Client: What is the target?

Consultant: An ADF-H domain-containing protein from Chlorarachniophyceae, possibly just one domain of it. Its site is mainly a helical stretch, flanked by strands and loops.

Client: The target sequence is: MASEAFAKISGKDAKAGSWMVVNLEKKKVAFVAEGEGLESLKKALDDAQCMWACINVHGVDVRANVESTRHKLVQINWVGENVPAMKKMGALQGKGAIAKLFKGAALELNCNKPEEISTTEIVGKLSAAGGAHKPTYYAFGGGEKVDLNFYDKANK

The starting minibinder, our first template, is: SEEEEENERIFWRLLYMIVPEAEESGKESPDEALTKLYFKIMARAGEYEEESDFQRFQLSMMEETLEELEQ

Predicted structure:
Amino acid sequence: MASEAFAKISGKDAKAGSWMVVNLEKKKVAFVAEGEGLESLKKALDDAQCMWACINVHGVDVRANVESTRHKLVQINWVGENVPAMKKMGALQGKGAIAKLFKGAALELNCNKPEEISTTEIVGKLSAAGGAHKPTYYAFGGGEKVDLNFYDKANK
Amino acid sequence: SEEEEENERIFWRLLYMIVPEAEESGKESPDEALTKLYFKIMARAGEYEEESDFQRFQLSMMEETLEELEQ
Repeated sequence: MASEAFAKISGKDAKAGSWMVVNLEKKKVAFVAEGEGLESLKKALDDAQCMWACINVHGVDVRANVESTRHKLVQINWVGENVPAMKKMGALQGKGAIAKLFKGAALELNCNKPEEISTTEIVGKLSAAGGAHKPTYYAFGGGEKVDLNFYDKANK
Repeated sequence: SEEEEENERIFWRLLYMIVPEAEESGKESPDEALTKLYFKIMARAGEYEEESDFQRFQLSMMEETLEELEQ
């Protein structure tokens, strides 16, 4: 279940904004949910649970009528505000299993409030990690995108 | 690895020592003590690339918490 879901969201045909959520049951990964779009992902994160999410964000580069897409997997380590401290401590023992599942994540975030999960924050961190070559925009699915077209505005 | 498995066993042993020690000390509830410990560990989690190094750091912070509760 979890491995099949990850294969779908990390595959070359995965749609922008495809996401999944898992939790851990006795150190084993258990599938919780899948969907599309950052807002629905936030709604799947329970403030009483420790959960781990991965979302596929597309960096789209459009130049001279050539479009290229790079998939950027973003891992979100979620610890809800209402999680008992004993359970928070136990979640520390799950890092290895999650890392084996979410191979190739370009970014890893630690979050405990939905406000910490935003397109602005994710794009900022992806852009900082991307070096000299930046995409034209990042797509989050459902038409949601963040443009990086500073130079286009300067050339108006 | 055998070291990672041993460190995990030690982790649970220390965790189960901290709970009653916090209760006996009366300084703070077990939940308060564990919450502080969790965030102390997570504040530096990014410093550790190897799981065994992170485990050793976890254990050292837990031992420190036990010492603080015992005084």

Consultant: All structures and binding effects here are calculated, not measured. Replacements are in the binder, and the residues they contact are the target's.

Client: Binder T35 grazes target A85, while Q58 packs against L92 and hydrogen-bonds to Q93. Which is predicted to bind more tightly, T35->V/Q58->F or the template?

Consultant: The template, by far. The variant has no reliable pose. Phenylalanine cannot make that hydrogen bond, which may contribute.

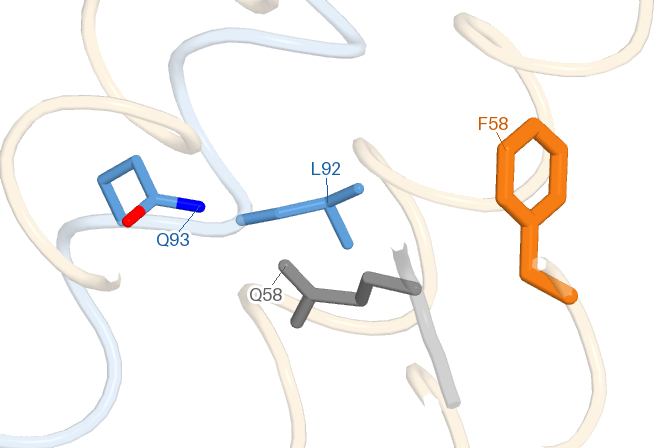
Q58->F overlaid on the template's pose by target L92 and Q93, with old side chains gray, new ones orange and target residues blue. The close-ups each come from a single predicted structure, whose polar contacts are dashed; the text goes by what most predictions agree on, which may be fewer bonds.

Client: L15 rests on target M86 and M89, and I41 on L92. Does L15->F/I41->E enhance predicted binding?

Consultant: No, it is greatly diminished, with no dependable placement. A charge beside greasy L92 is plausibly costly, as is extra bulk at 15.

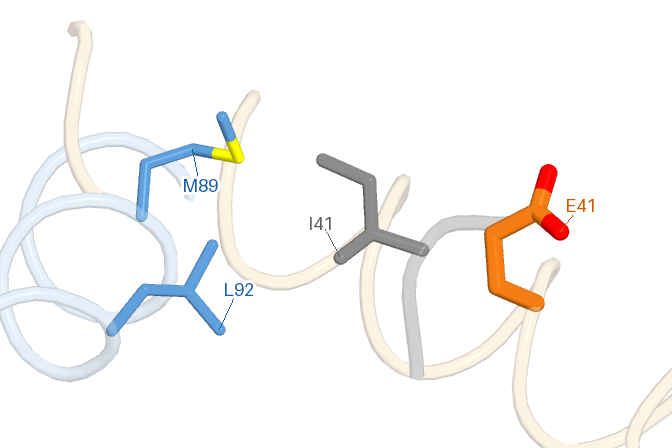
I41->E overlaid near target M89 and L92.

Client: Y38 contacts target V79, K88, M89 and L92; M62 contacts M89. Would Y38->K/M62->L be expected to raise or lower binding?

Consultant: Lower it sharply, leaving the pose uncertain. Lysine removes a ring and brings positive charge near K88, both possible causes.

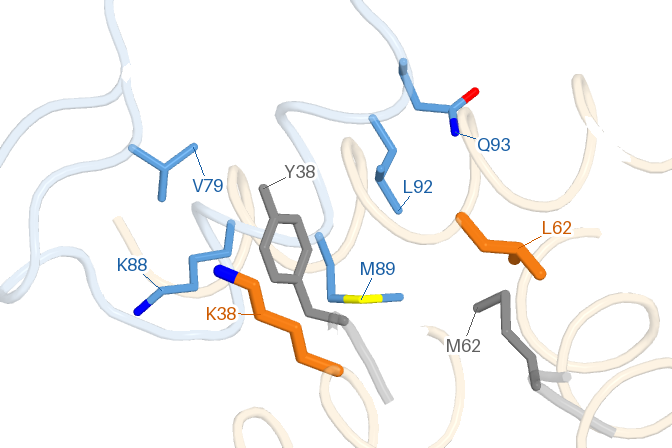
Y38->K/M62->L overlaid near target V79, K88, M89 and L92.

Client: E8 forms a salt bridge with target K27, and V19 brushes M86. Does E8->D/V19->L favour binding in the model?

Consultant: It seems neutral. D8 keeps the bridge and L19 packs against M86, while Q58 leaves L92. A shorter acid apparently suffices.

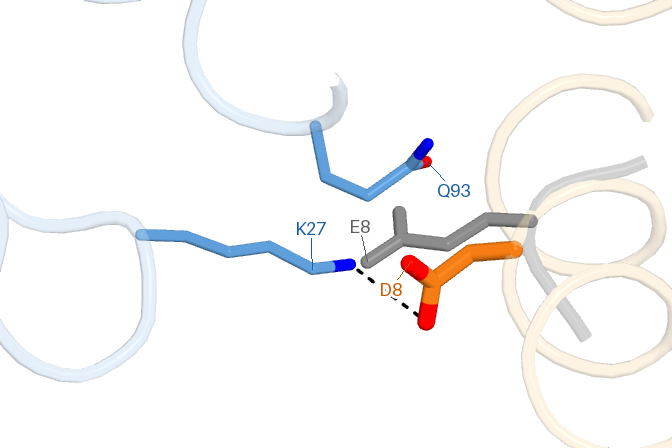
E8->D with target K27 and Q93.

Client: Loop residue G46 has no lasting contact, and E51 skims target L92 and K95. Is G46->S/E51->I predicted to outperform the template?

Consultant: No, it underperforms badly, without a settled pose. Those sparse contacts explain little; perhaps the loop needs glycine's flexibility.

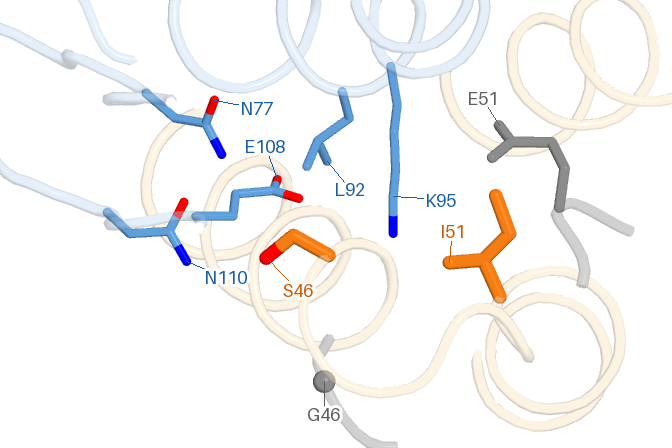
G46->S/E51->I overlaid near target L92, K95 and N110.

Client: L37 lies against target M89, and F39 grazes N112. What does L37->K/F39->Y do to predicted affinity?

Consultant: Reduces it severely, and no convincing complex emerges. Lysine's charge may suit the nonpolar M89 poorly.

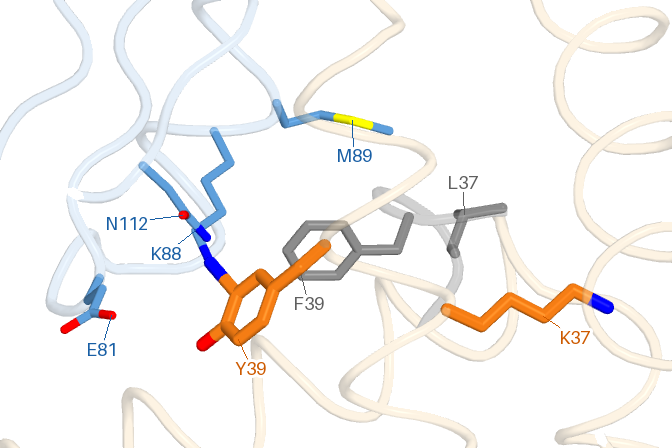
L37->K/F39->Y with target K88, M89 and N112.

Client: E8 pairs with target K27, and L34 nestles against A85, M86 and M89. Which should bind more tightly, E8->D/L34->F or the template?

Consultant: The template, by a wide predicted margin; the variant's placement is unclear. E8->D is tolerated alongside V19->L, so I suspect phenylalanine crowds the methionines.

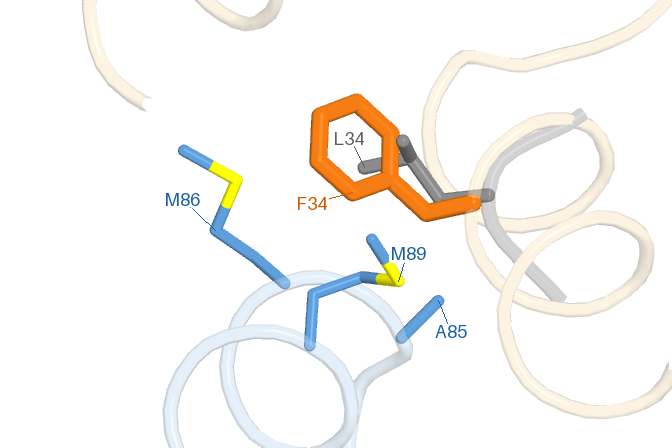
L34->F overlaid near target A85, M86 and M89.

Client: L37 contacts target M89, and M42 contacts L92 and N110. Is modelled binding enhanced by L37->A/M42->T?

Consultant: No, essentially unaltered. A37 only grazes M89, and T42 only grazes L92, suggesting that close packing at these positions is dispensable.

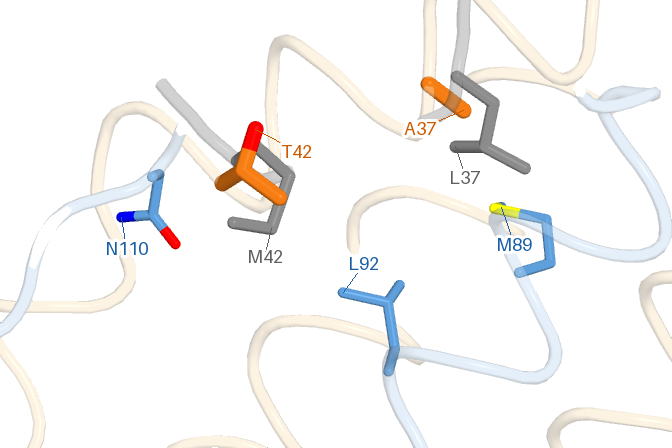
L37->A/M42->T with target M89, L92 and N110.

Client: L34 touches target A85, M86 and M89; F54 touches L92 and K95. Would L34->M/F54->H raise or lower predicted binding?

Consultant: Lower it steeply, with no trustworthy pose. Position 34 may need leucine's branched shape, or histidine may be too polar at 54.

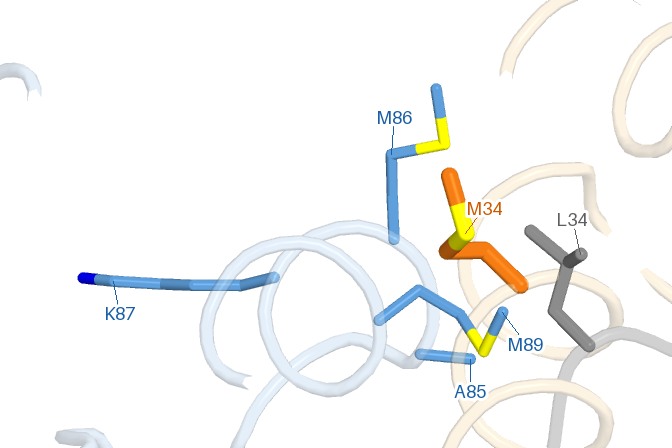
L34->M overlaid near target A85, M86 and M89.

Client: L37 meets target M89, which Y38 also contacts along with V79, K88 and L92. Does the model favour L37->I/Y38->M?

Consultant: It strongly disfavours it, finding no clear pose. Both replacements are hydrophobic, so shape probably matters, perhaps the flat ring at 38.

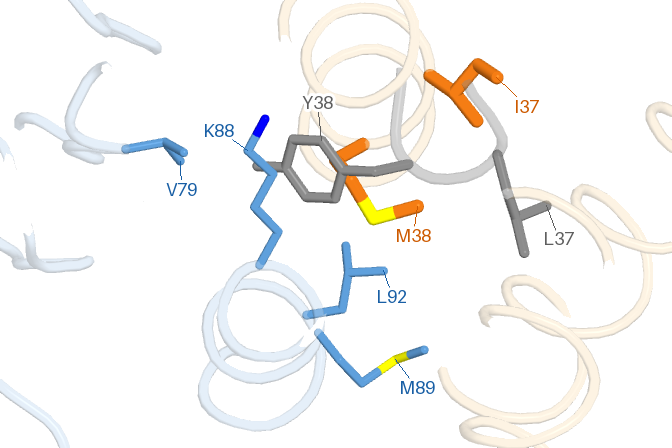
L37->I/Y38->M with target V79, K88, M89 and L92.

Client: E8 bridges to target K27, and D31 hydrogen-bonds to A85's backbone. Is E8->D/D31->E expected to outperform the template?

Consultant: No, they are on par. Both interactions survive, presumably because both residues remain acids, and E31 also packs against A85.

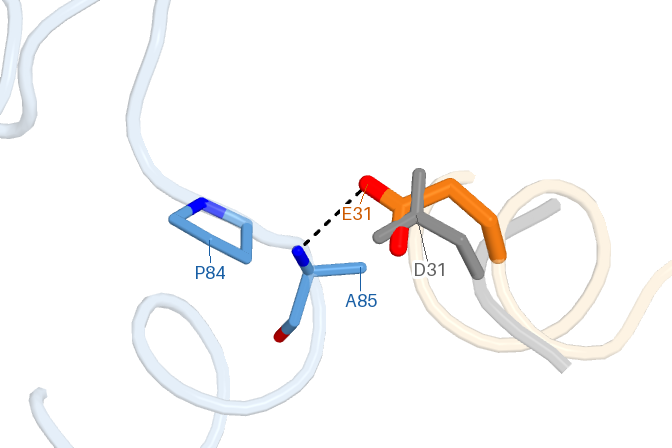
D31->E with target P84 and A85.

Client: L15 sits on target M86 and M89, and D31 bonds to A85's backbone. What does L15->F/D31->N do to computed affinity?

Consultant: Reduces it greatly. F15 and N31 keep those contacts, but L34 loses M86 and Y38 loses M89. The larger ring may displace neighbouring packing, though the lost charge could also matter.

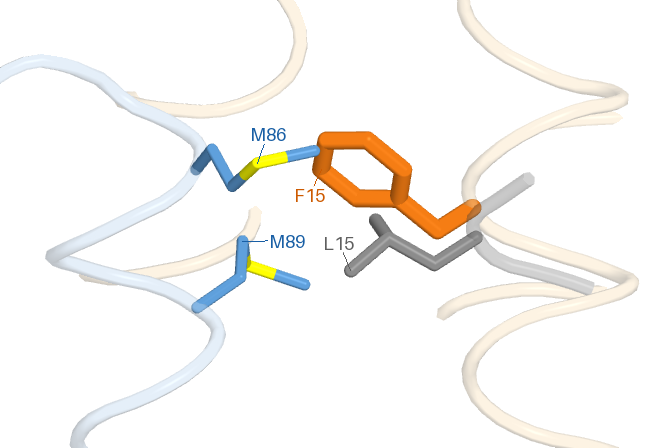
L15->F with target M86 and M89.

Client: L37 packs against target M89, and M42 against L92 and N110. Which binds better in the predictions, L37->F/M42->H or the template?

Consultant: The template, by a long way; the variant lacks a firm pose. Since smaller residues are tolerated here, rings may overcrowd the interface.

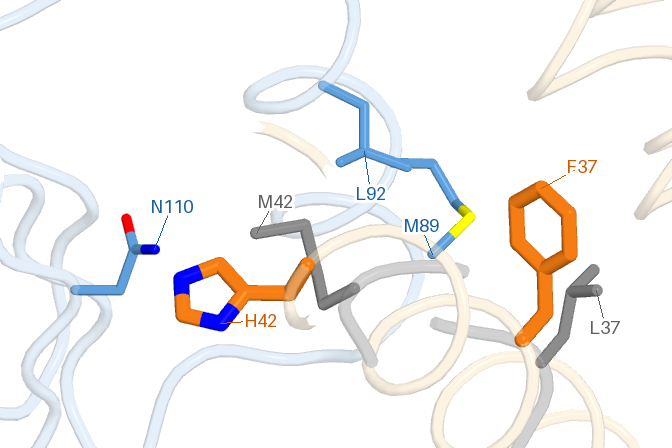
L37->F/M42->H with target M89, L92 and N110.

Client: E8 pairs with target K27, and L15 contacts M86 and M89. Does E8->F/L15->P enhance predicted binding?

Consultant: No, it is heavily diminished. F8 makes no lasting contact, while P15 still touches both methionines. A45 and Y48 gain backbone hydrogen bonds to target K95, but Y38 loses M89 and Q58 its bond to Q93. The missing salt bridge and a proline-distorted first helix could both contribute.

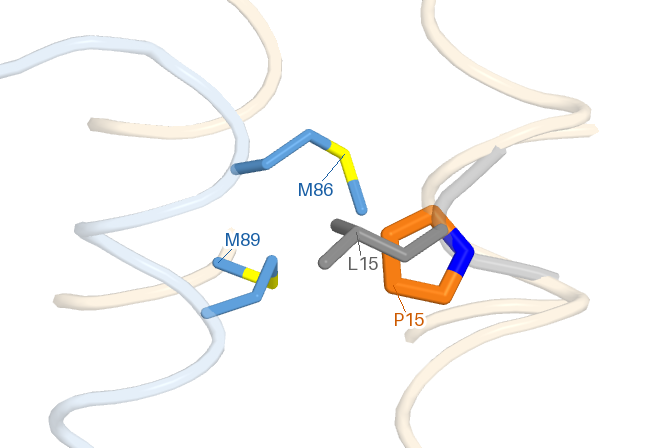
L15->P by target M86 and M89, with the old binder overlaid on the new pose.

Client: Y38 contacts target V79, K88, M89 and L92; Q58 contacts L92 and Q93. Would Y38->Q/Q58->N be expected to raise or lower binding?

Consultant: Lower it drastically, leaving no credible placement. Glutamine lacks a ring's packing face, and asparagine may fall short of Q93.

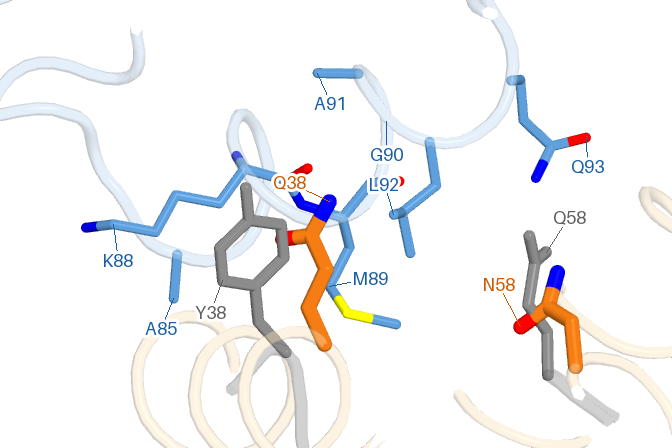
Y38->Q/Q58->N overlaid near target K88, M89, L92 and Q93.

Client: Loop residues A45 and Y48 both brush target K95. Does A45->Y/Y48->W favour or disfavour modelled binding?

Consultant: Favours it, and this becomes the template. Y45 packs against L92 and K95, with a backbone hydrogen bond to K95, while W48 still only brushes K95. Tyrosine plausibly covers surface that alanine cannot reach, though neither replacement is tested alone.

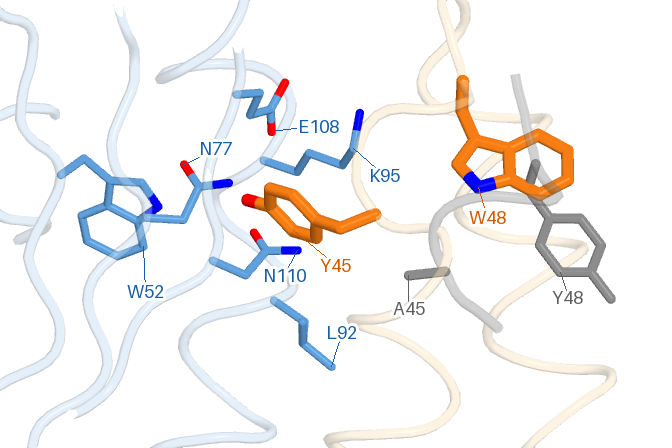
A45->Y/Y48->W with target W52, L92 and K95.

Client: E24 has no lasting contact, and Y38 touches target V79, K88, M89 and L92. Is E24->K/Y38->H predicted to outperform the new template?

Consultant: Yes, so both replacements carry forward. H38 keeps the same partners, perhaps because it retains a flat ring. K24 still has no steady partner, so the contacts explain neither the gain nor which replacement supplies it.

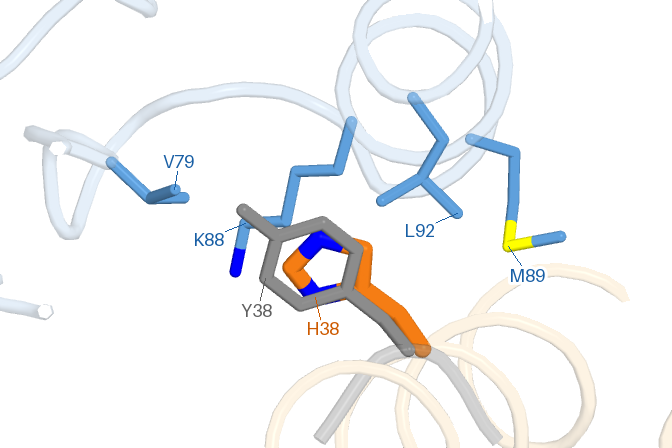
Y38->H with target V79, K88, M89 and L92.

Client: L15 rests on target M86 and M89, and D31 bonds to A85's backbone. What does L15->P/D31->E do to predicted affinity?

Consultant: Reduces it sharply, with no reliable pose. D31->E is tolerated in the starting template, so helix-disrupting proline is the likelier cause.

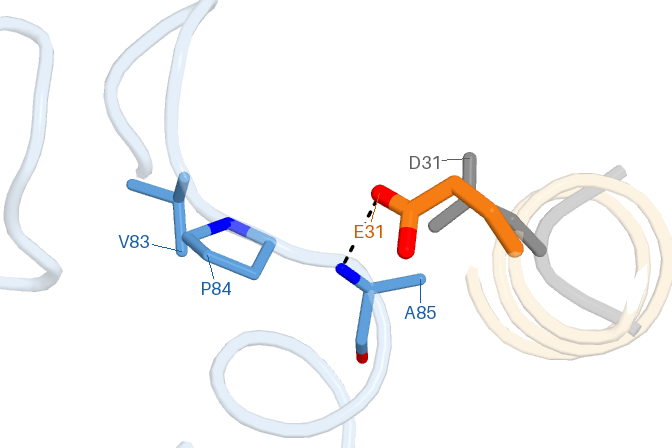
D31->E with target V83, P84 and A85.

Client: Which design is best overall?

Consultant: The one carrying E24->K/Y38->H/A45->Y/Y48->W, predicted to bind far better than the start, with a confidently modelled interface: SEEEEENERIFWRLLYMIVPEAEKSGKESPDEALTKLHFKIMARYGEWEEESDFQRFQLSMMEETLEELEQ

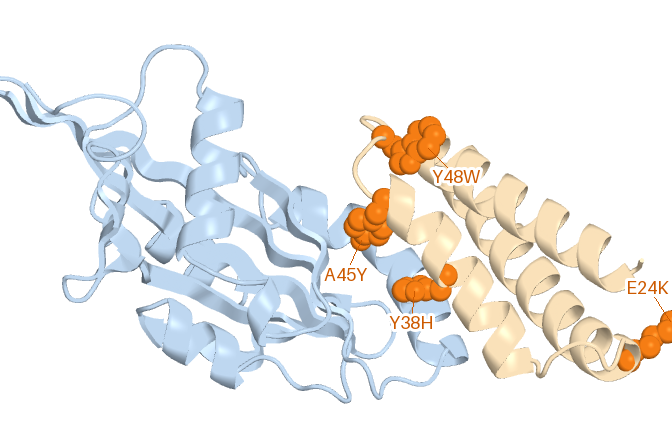
The final complex, target pale blue and binder pale orange, with changed side chains as orange spheres.

Client: So what does this target want?

Consultant: The predictions favour nonpolar cover for target M86, M89 and L92: leucines at binder 15 and 34, isoleucine at 41, and a ring at 38, either histidine or tyrosine. Binder F11, W12, Y16 and F54 add packing, though only F54 is ever varied. They also favour the aromatic loop pair Y45 and W48 beside target K95.

Around that core, they favour an acid at binder 8 for target K27, another at 31 for A85's backbone, and glutamine at 58 for Q93. Binder 37 and 42 can be small.

Because replacements come in pairs, individual blame is tentative. Still, the predictions argue against proline at 15, rings at 15, 34, 37 or 42, charges at 37 or 41, and losing the ring at 38.